A leucine set between an aspartate and a serine marks the site on this target, a NifB/NifX family molybdenum-iron cluster-binding protein from an uncultured Cohaesibacter species. Beside its loop lie strands bearing two phenylalanines and a helix with two acidic side chains. The binder was a 113-residue nanobody, numbered sequentially rather than by an antibody scheme. Nothing was measured: all structures and outcomes here came from a prediction model.

Target sequence: MKIAISTTGNDLSAPVEPKFGRTPYFLIFDTETNTFELIENTMREATGGAGIKAAETIVKRKAQCVITGDCGPKALHALKRSGIKILSAKDVLVSEAIDLCHSNALIEL

Starting nanobody: EVQLVESGGGVVQPGGSLRLSCVASRITYPLGFMAWYRQTPGNQRDWLATITRSDLMIYADSVKGRFTVSRDNAKNTVYLQMNSLRPEDTALYYCRDDRRGYWGQGTLVTVSS

The starting design, which served as the first lead, laid Trp47, Thr50 and Ile58 against the target's Leu12. Its Phe33, Thr52, Ser54 and Arg99 faced the helix. Every change below was made in the binder.

## Arg99 to Asn

The predicted outcome for Arg99 to Asn, against the starting design, was a large loss. This CDR3 arginine had formed a salt bridge with the target's Glu96 and a hydrogen bond to its Asp91 backbone. The variant gave no reliable pose, probably because a short, neutral amide could replace neither the reach nor the charge.

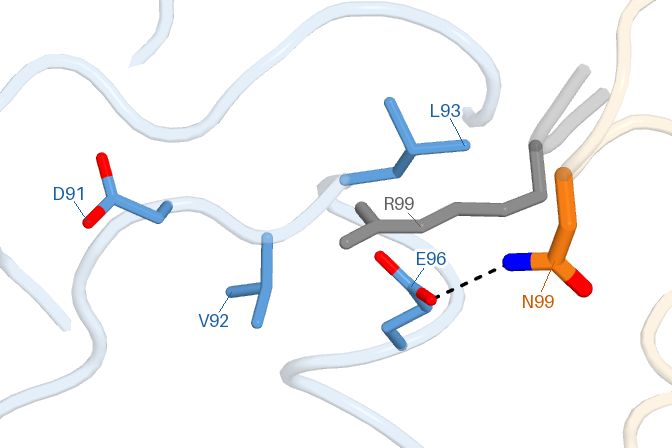
Arg99 to Asn near the target's Asp91 and Glu96, with the old side chain gray, the new one orange and target residues blue. Dashes in these pictures mark polar contacts in a single prediction; the text counts only contacts that most of the models share.

## Phe33 to His

With Phe33 to His in CDR1, the binder appeared in the model to bind about as tightly. Both rings lay against the target's Ser95, Glu96 and Asp99, although binder Arg99 lost its packing on Glu96. A flat ring of either kind seemed to serve, and the lead kept Phe33.

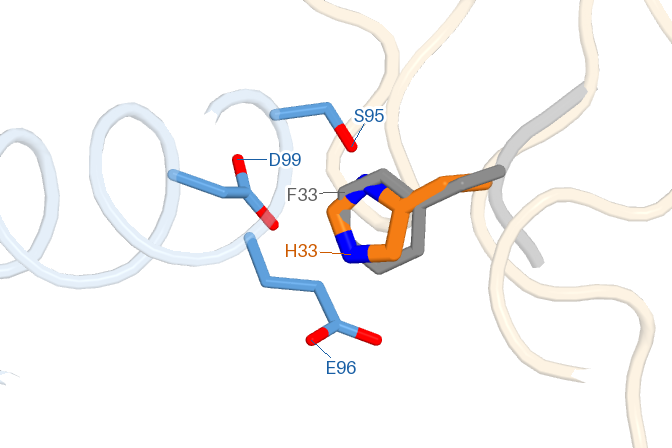
Phe33 to His beside the target's Ser95, Glu96 and Asp99.

## Arg53 to Tyr, Tyr59 to Phe, Asp98 to Asn

Predicted binding after Arg53 to Tyr, Tyr59 to Phe and Asp98 to Asn was far weaker, with no dependable pose. The first two, in CDR2, had only grazed the target, whereas Asp98 in CDR3 had hydrogen-bonded to the target's Ser13. That made Asp98 a plausible suspect, but it was never changed alone.

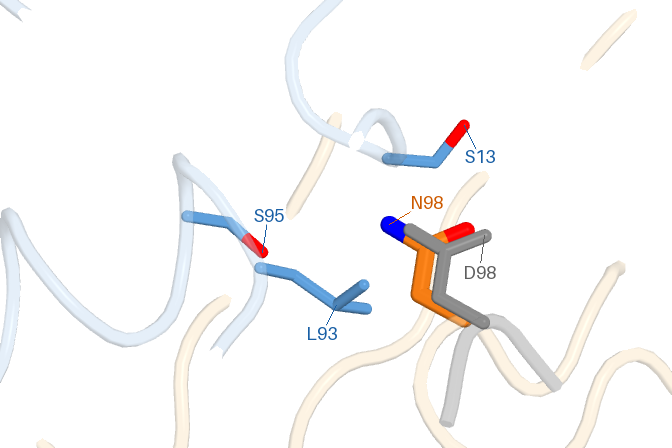
Asp98 to Asn with the target's Ser13, Leu93 and Ser95.

## Thr50 to Glu

Carrying Thr50 to Glu in CDR2, the binder was expected to attach more firmly, and this variant became the current lead. Threonine had rested on the target's Leu12; the longer glutamate hydrogen-bonded to its Ser95 instead. Binder Tyr59 gained a backbone hydrogen bond with the target's Asn34, while binder Tyr37 and Arg99 lost their bonds to Asp11 and Asp91. The new bonds apparently outweighed the old.

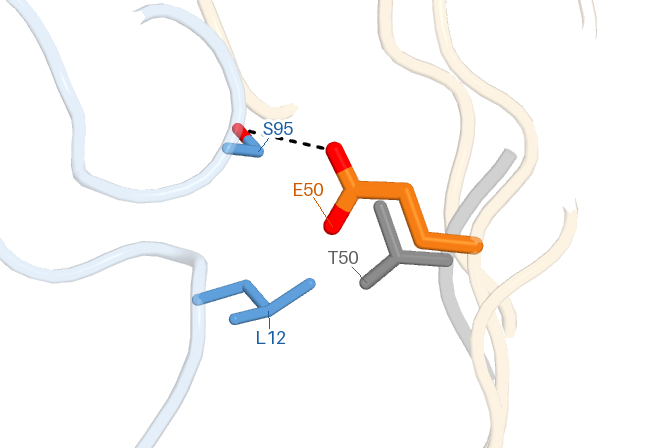
Thr50 to Glu with the target's Leu12 and Ser95.

## Thr52 to Met

With Thr52 to Met, also in CDR2, the computed interaction was favoured, and the change was carried forward. Threonine's hydrogen bond to the target's Asp99 gave way to methionine packing along both Ser95 and Asp99. Covering more of the helix seemed worth more than that bond, perhaps because binder Ser54 still supplied one to Asp99.

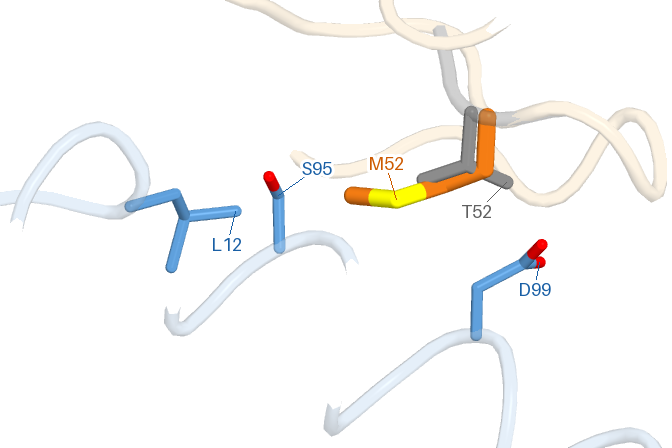
Thr52 to Met with the target's Leu12, Ser95 and Asp99.

## Gly32 to Glu, Phe33 to Tyr, Met57 to Thr

When Gly32 to Glu, Phe33 to Tyr and Met57 to Thr were introduced, the modelled complex was much weaker. Tyr33 added a hydrogen bond to the target's Asp99, while positions 32 and 57 had little or no contact before or after. The binder lost Leu56's packing on the target's His102 and Tyr59's backbone bond to Asn34. Replacing glycine may have strained CDR1, but the three effects could not be separated.

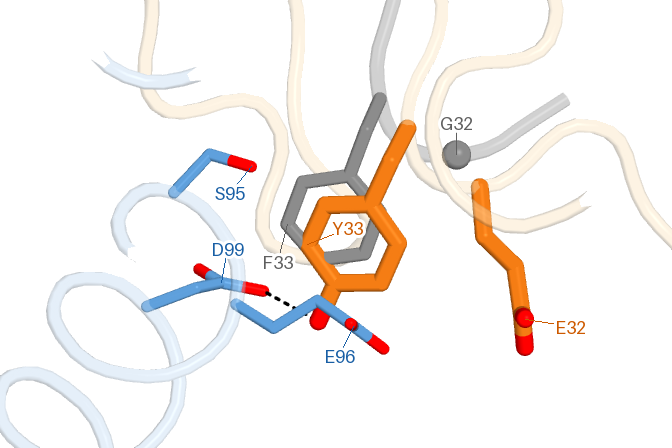
Phe33 to Tyr and Gly32 to Glu near the target's Ser95, Glu96 and Asp99.

## Arg53 to Met, Tyr59 to Arg, Arg99 to Asn

Against the current lead, Arg53 to Met, Tyr59 to Arg and Arg99 to Asn amounted to a large predicted loss. The nanobody docked differently, with Met53 on the target's Phe29, Asn34 and Ile98, Arg59 out of steady contact, and binder Asn99 bonded to Thr31 and Asn34. The salt bridge to the target's Glu96 was gone, consistent with the earlier cost of removing Arg99.

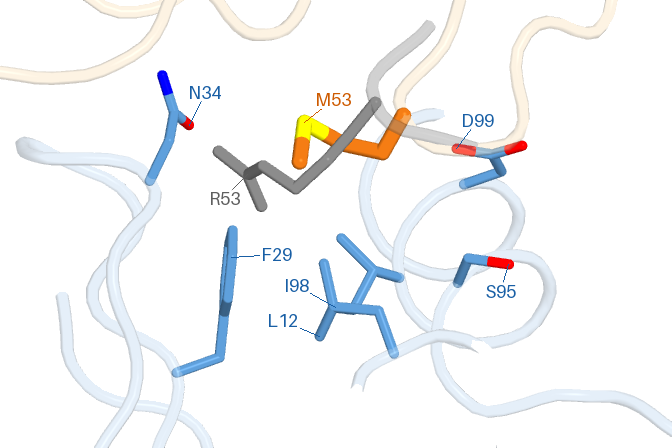
Arg53 to Met near the target's Phe29, Asn34, Ile98 and Asp99, with the old binder laid onto the new pose.

## Phe33 to Tyr

With Phe33 to Tyr alone, the binder appeared to bind less tightly in the prediction. The ring kept its helix packing, the hydroxyl bonded to the target's Asp99, and binder Tyr37 and Asp98 gained contacts with Ser13. These additions did not explain the decline, a reminder that an extra hydrogen bond need not help.

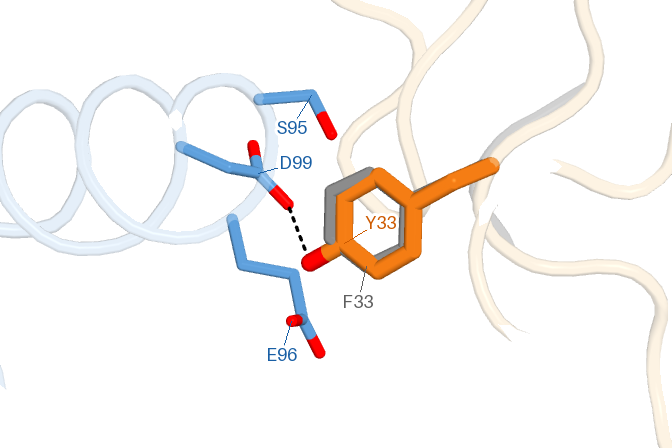
Phe33 to Tyr against the target's Ser95, Glu96 and Asp99.

## Thr28 to Gly, Phe33 to Tyr, Glu50 to Leu

Computed binding after Thr28 to Gly, Phe33 to Tyr and Glu50 to Leu was stronger, and all three entered the current lead. Position 28 in CDR1 made no steady contact either way, and Tyr33 again bonded to the target's Asp99. Leu50 gave up the bond to Ser95 and packed on the target's Leu12, while binder Trp47 left Leu12 and hydrogen-bonded to Ser13. Binder Met52 also reached the target's Ile98, which Ile58 no longer touched.

Since Tyr33 alone had hurt, the gain presumably depended on its companions. Leucine against leucine was an appealing explanation, though this variant did not isolate it.

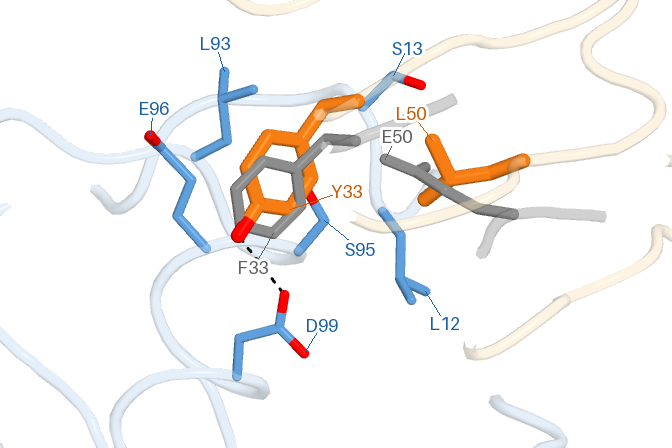
Phe33 to Tyr and Glu50 to Leu with the target's Leu12, Ser95, Glu96 and Asp99.

## Ser54 to Asn

Carrying Ser54 to Asn in CDR2, the binder was predicted to attach less firmly. Serine had hydrogen-bonded to the target's Asp99, whereas asparagine only brushed Asp99 and His102. Binder Arg53 gained a salt bridge to that aspartate, but Tyr33 lost its packing there. The small hydroxyl seemed the better fit.

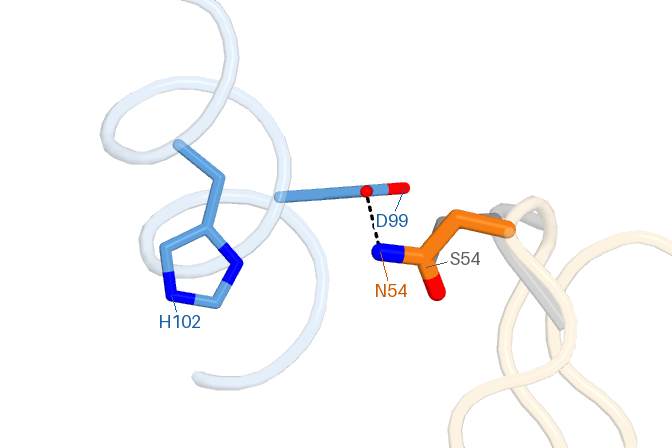
Ser54 to Asn beside the target's Asp99 and His102.

## Tyr33 to Arg

Under Tyr33 to Arg, the modelled interaction was strongly disfavoured. Tyrosine had covered the target's Ser95, Glu96 and Asp99, and without it no convincing pose emerged. A positive charge might look ideal beside two acids, but the position apparently needed the compact, flat surface that Phe, His and Tyr shared.

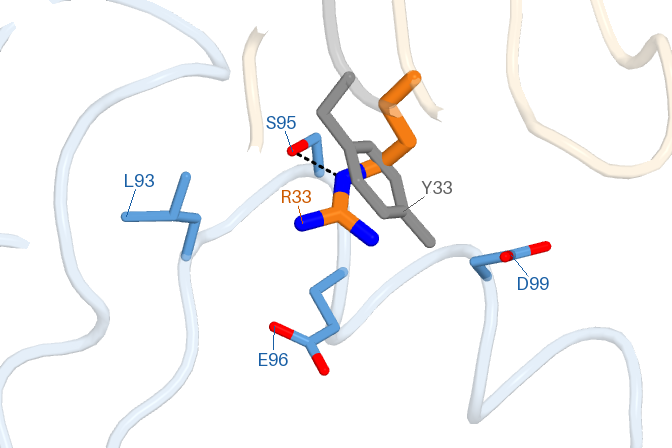
Tyr33 to Arg near the target's Ser95, Glu96 and Asp99.

## Leu50 to Thr, Met52 to Thr, Gly101 to Glu

When Leu50 to Thr, Met52 to Thr and Gly101 to Glu were combined, the predicted complex was far weaker. Thr50 still touched the target's Leu12, and Thr52 regained its bond to Asp99 but left Ser95 and Ile98. Position 101 in CDR3 had no steady contact with either side chain. Undoing two earlier substitutions probably cost packing, though Glu101 may have contributed.

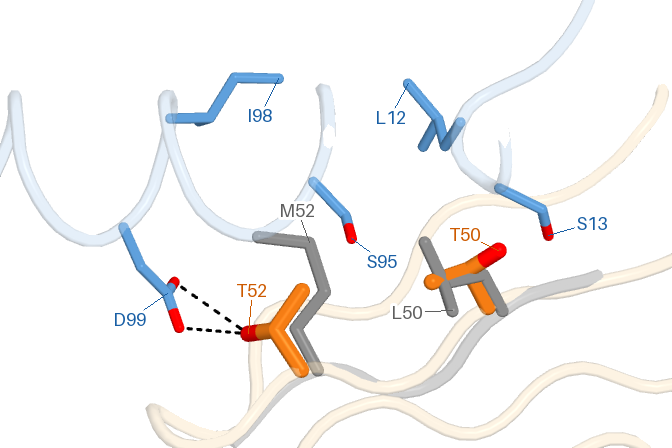
Met52 to Thr and Leu50 to Thr with the target's Leu12, Ser95, Ile98 and Asp99.

## Leu50 to Trp

The computed result of Leu50 to Trp was a large loss. The indole spread from the target's Leu12 onto Asp11 and Phe36, but binder Trp47, Met52 and Ile58 lost contacts with Ser13, Ile98 and Phe36, respectively. It was probably too bulky, crowding out its neighbours.

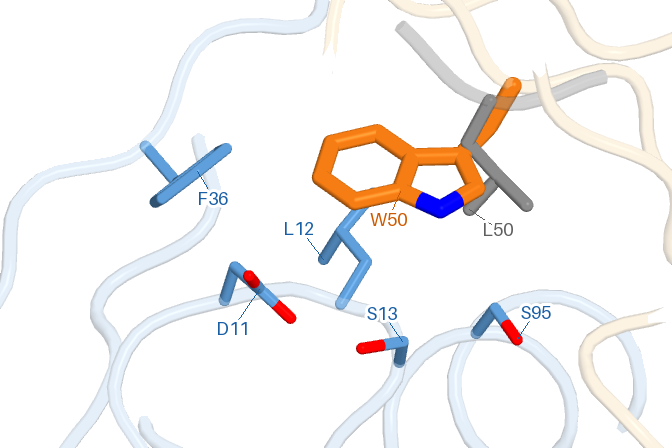
Leu50 to Trp with the target's Asp11, Leu12 and Phe36.

## Leu50 to Met

With Leu50 to Met, the binder was modelled as binding less tightly. Methionine kept the contact with the target's Leu12 and added Ser95, so lost contacts were not the explanation. Leucine's branched, less flexible shape may simply have fitted better.

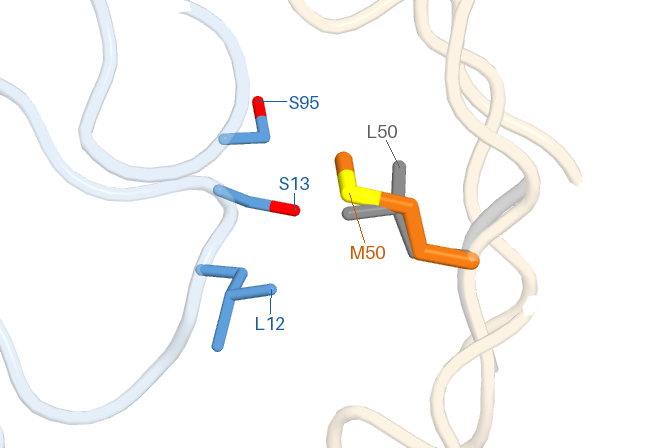
Leu50 to Met with the target's Leu12, Ser13 and Ser95.

## Ile58 to Glu

Predicted binding after Ile58 to Glu was much weaker, and no trustworthy pose was found. This CDR2 isoleucine had sat against the target's Leu12, Phe29, Asn34 and Phe36. Burying a carboxylate on that largely hydrophobic patch would probably cost hydration with little in return.

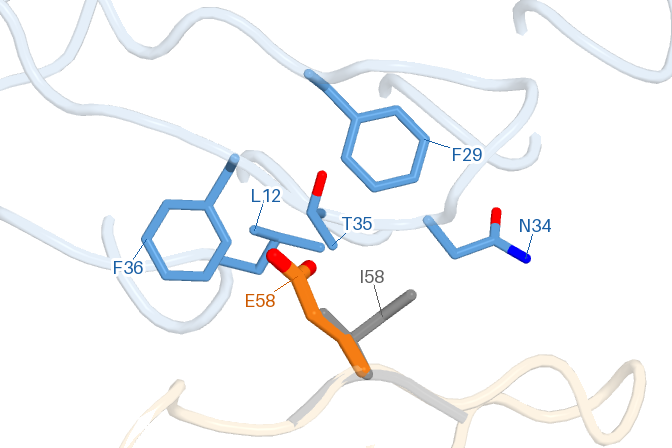
Ile58 to Glu near the target's Leu12, Phe29, Asn34 and Phe36, with the variant laid onto the earlier design's pose.

## Ala35 to Tyr

Carrying Ala35 to Tyr in CDR1, the binder was expected to attach far less firmly. Alanine had just skimmed the target's Ser13; tyrosine packed on Leu12 and Ser13 and bonded to Ser95. However, binder Asp98 and Trp47 lost their bonds to Ser13, and Ile58 left Phe36. The ring seemed to wedge into a space suited to a small residue.

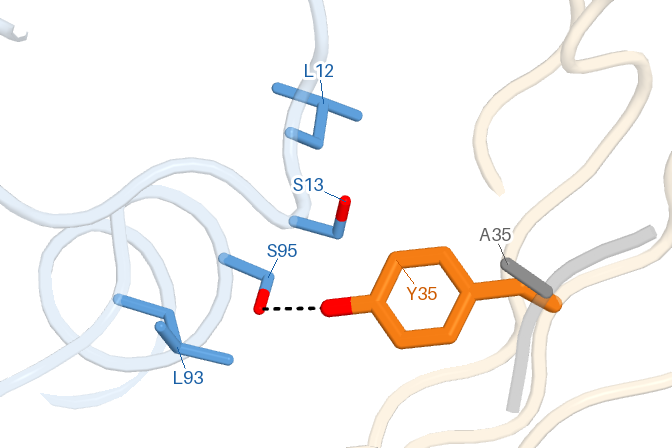
Ala35 to Tyr with the target's Leu12, Ser13 and Ser95.

## Arg53 to Asn, Ser54 to Gly, Leu56 to Ile

With Arg53 to Asn, Ser54 to Gly and Leu56 to Ile, the predicted interaction was disfavoured. Position 53 remained marginal, Gly54 could not keep the bond to the target's Asp99, and Ile56 only grazed Asn34, where leucine had packed. Binder Met52 also lost contact with that aspartate. CDR2 seemed to have loosened, though no single change could be blamed.

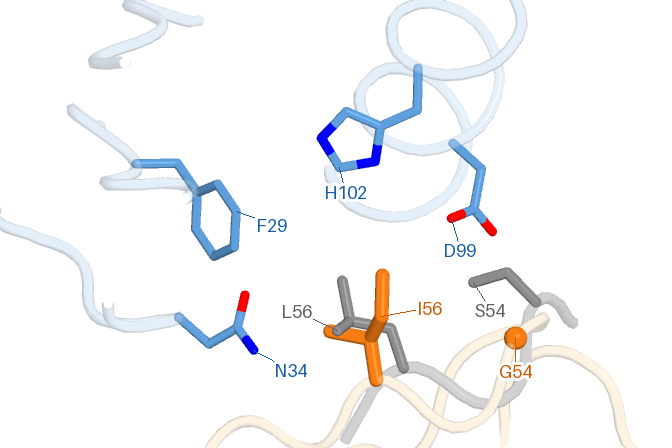
Leu56 to Ile and Ser54 to Gly near the target's Asn34, Asp99 and His102.

## What the target wants

The best design carried Thr28 to Gly, Phe33 to Tyr, Thr50 to Leu and Thr52 to Met. It had a confidently modelled interface and was predicted to bind far better than the start.

Final nanobody: EVQLVESGGGVVQPGGSLRLSCVASRIGYPLGYMAWYRQTPGNQRDWLALIMRSDLMIYADSVKGRFTVSRDNAKNTVYLQMNSLRPEDTALYYCRDDRRGYWGQGTLVTVSS

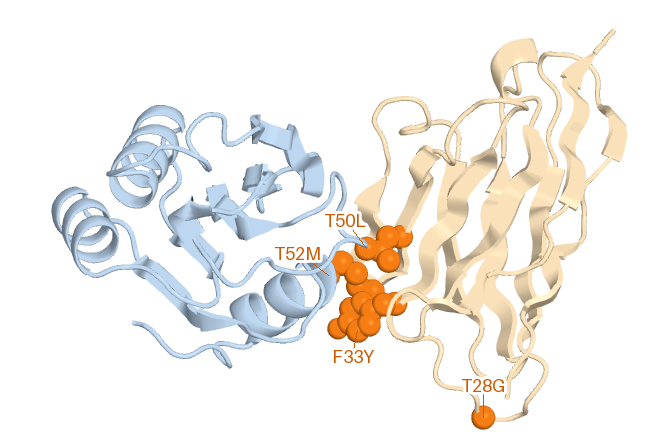
The whole final complex, with the target pale blue, the binder pale orange and side chains that differ from the start as orange spheres.

The predictions favoured snug hydrophobic cover for the target's Leu12, Phe29 and Phe36, supplied by binder Ile58 and Leu50, with Trp47 alongside. On the helix they favoured a ring at binder position 33, with tyrosine helpful only in combination if at all, and methionine at 52. The polar anchors were binder Arg99 to the target's Glu96, Ser54 to the target's Asp99 and, less certainly, Asp98 to Ser13.

They argued against shortening binder Arg99, putting arginine at 33 or glutamate at 58, and adding large rings at 35 or 50. Extra contacts were a poor guide, especially when they displaced those the neighbouring residues already made.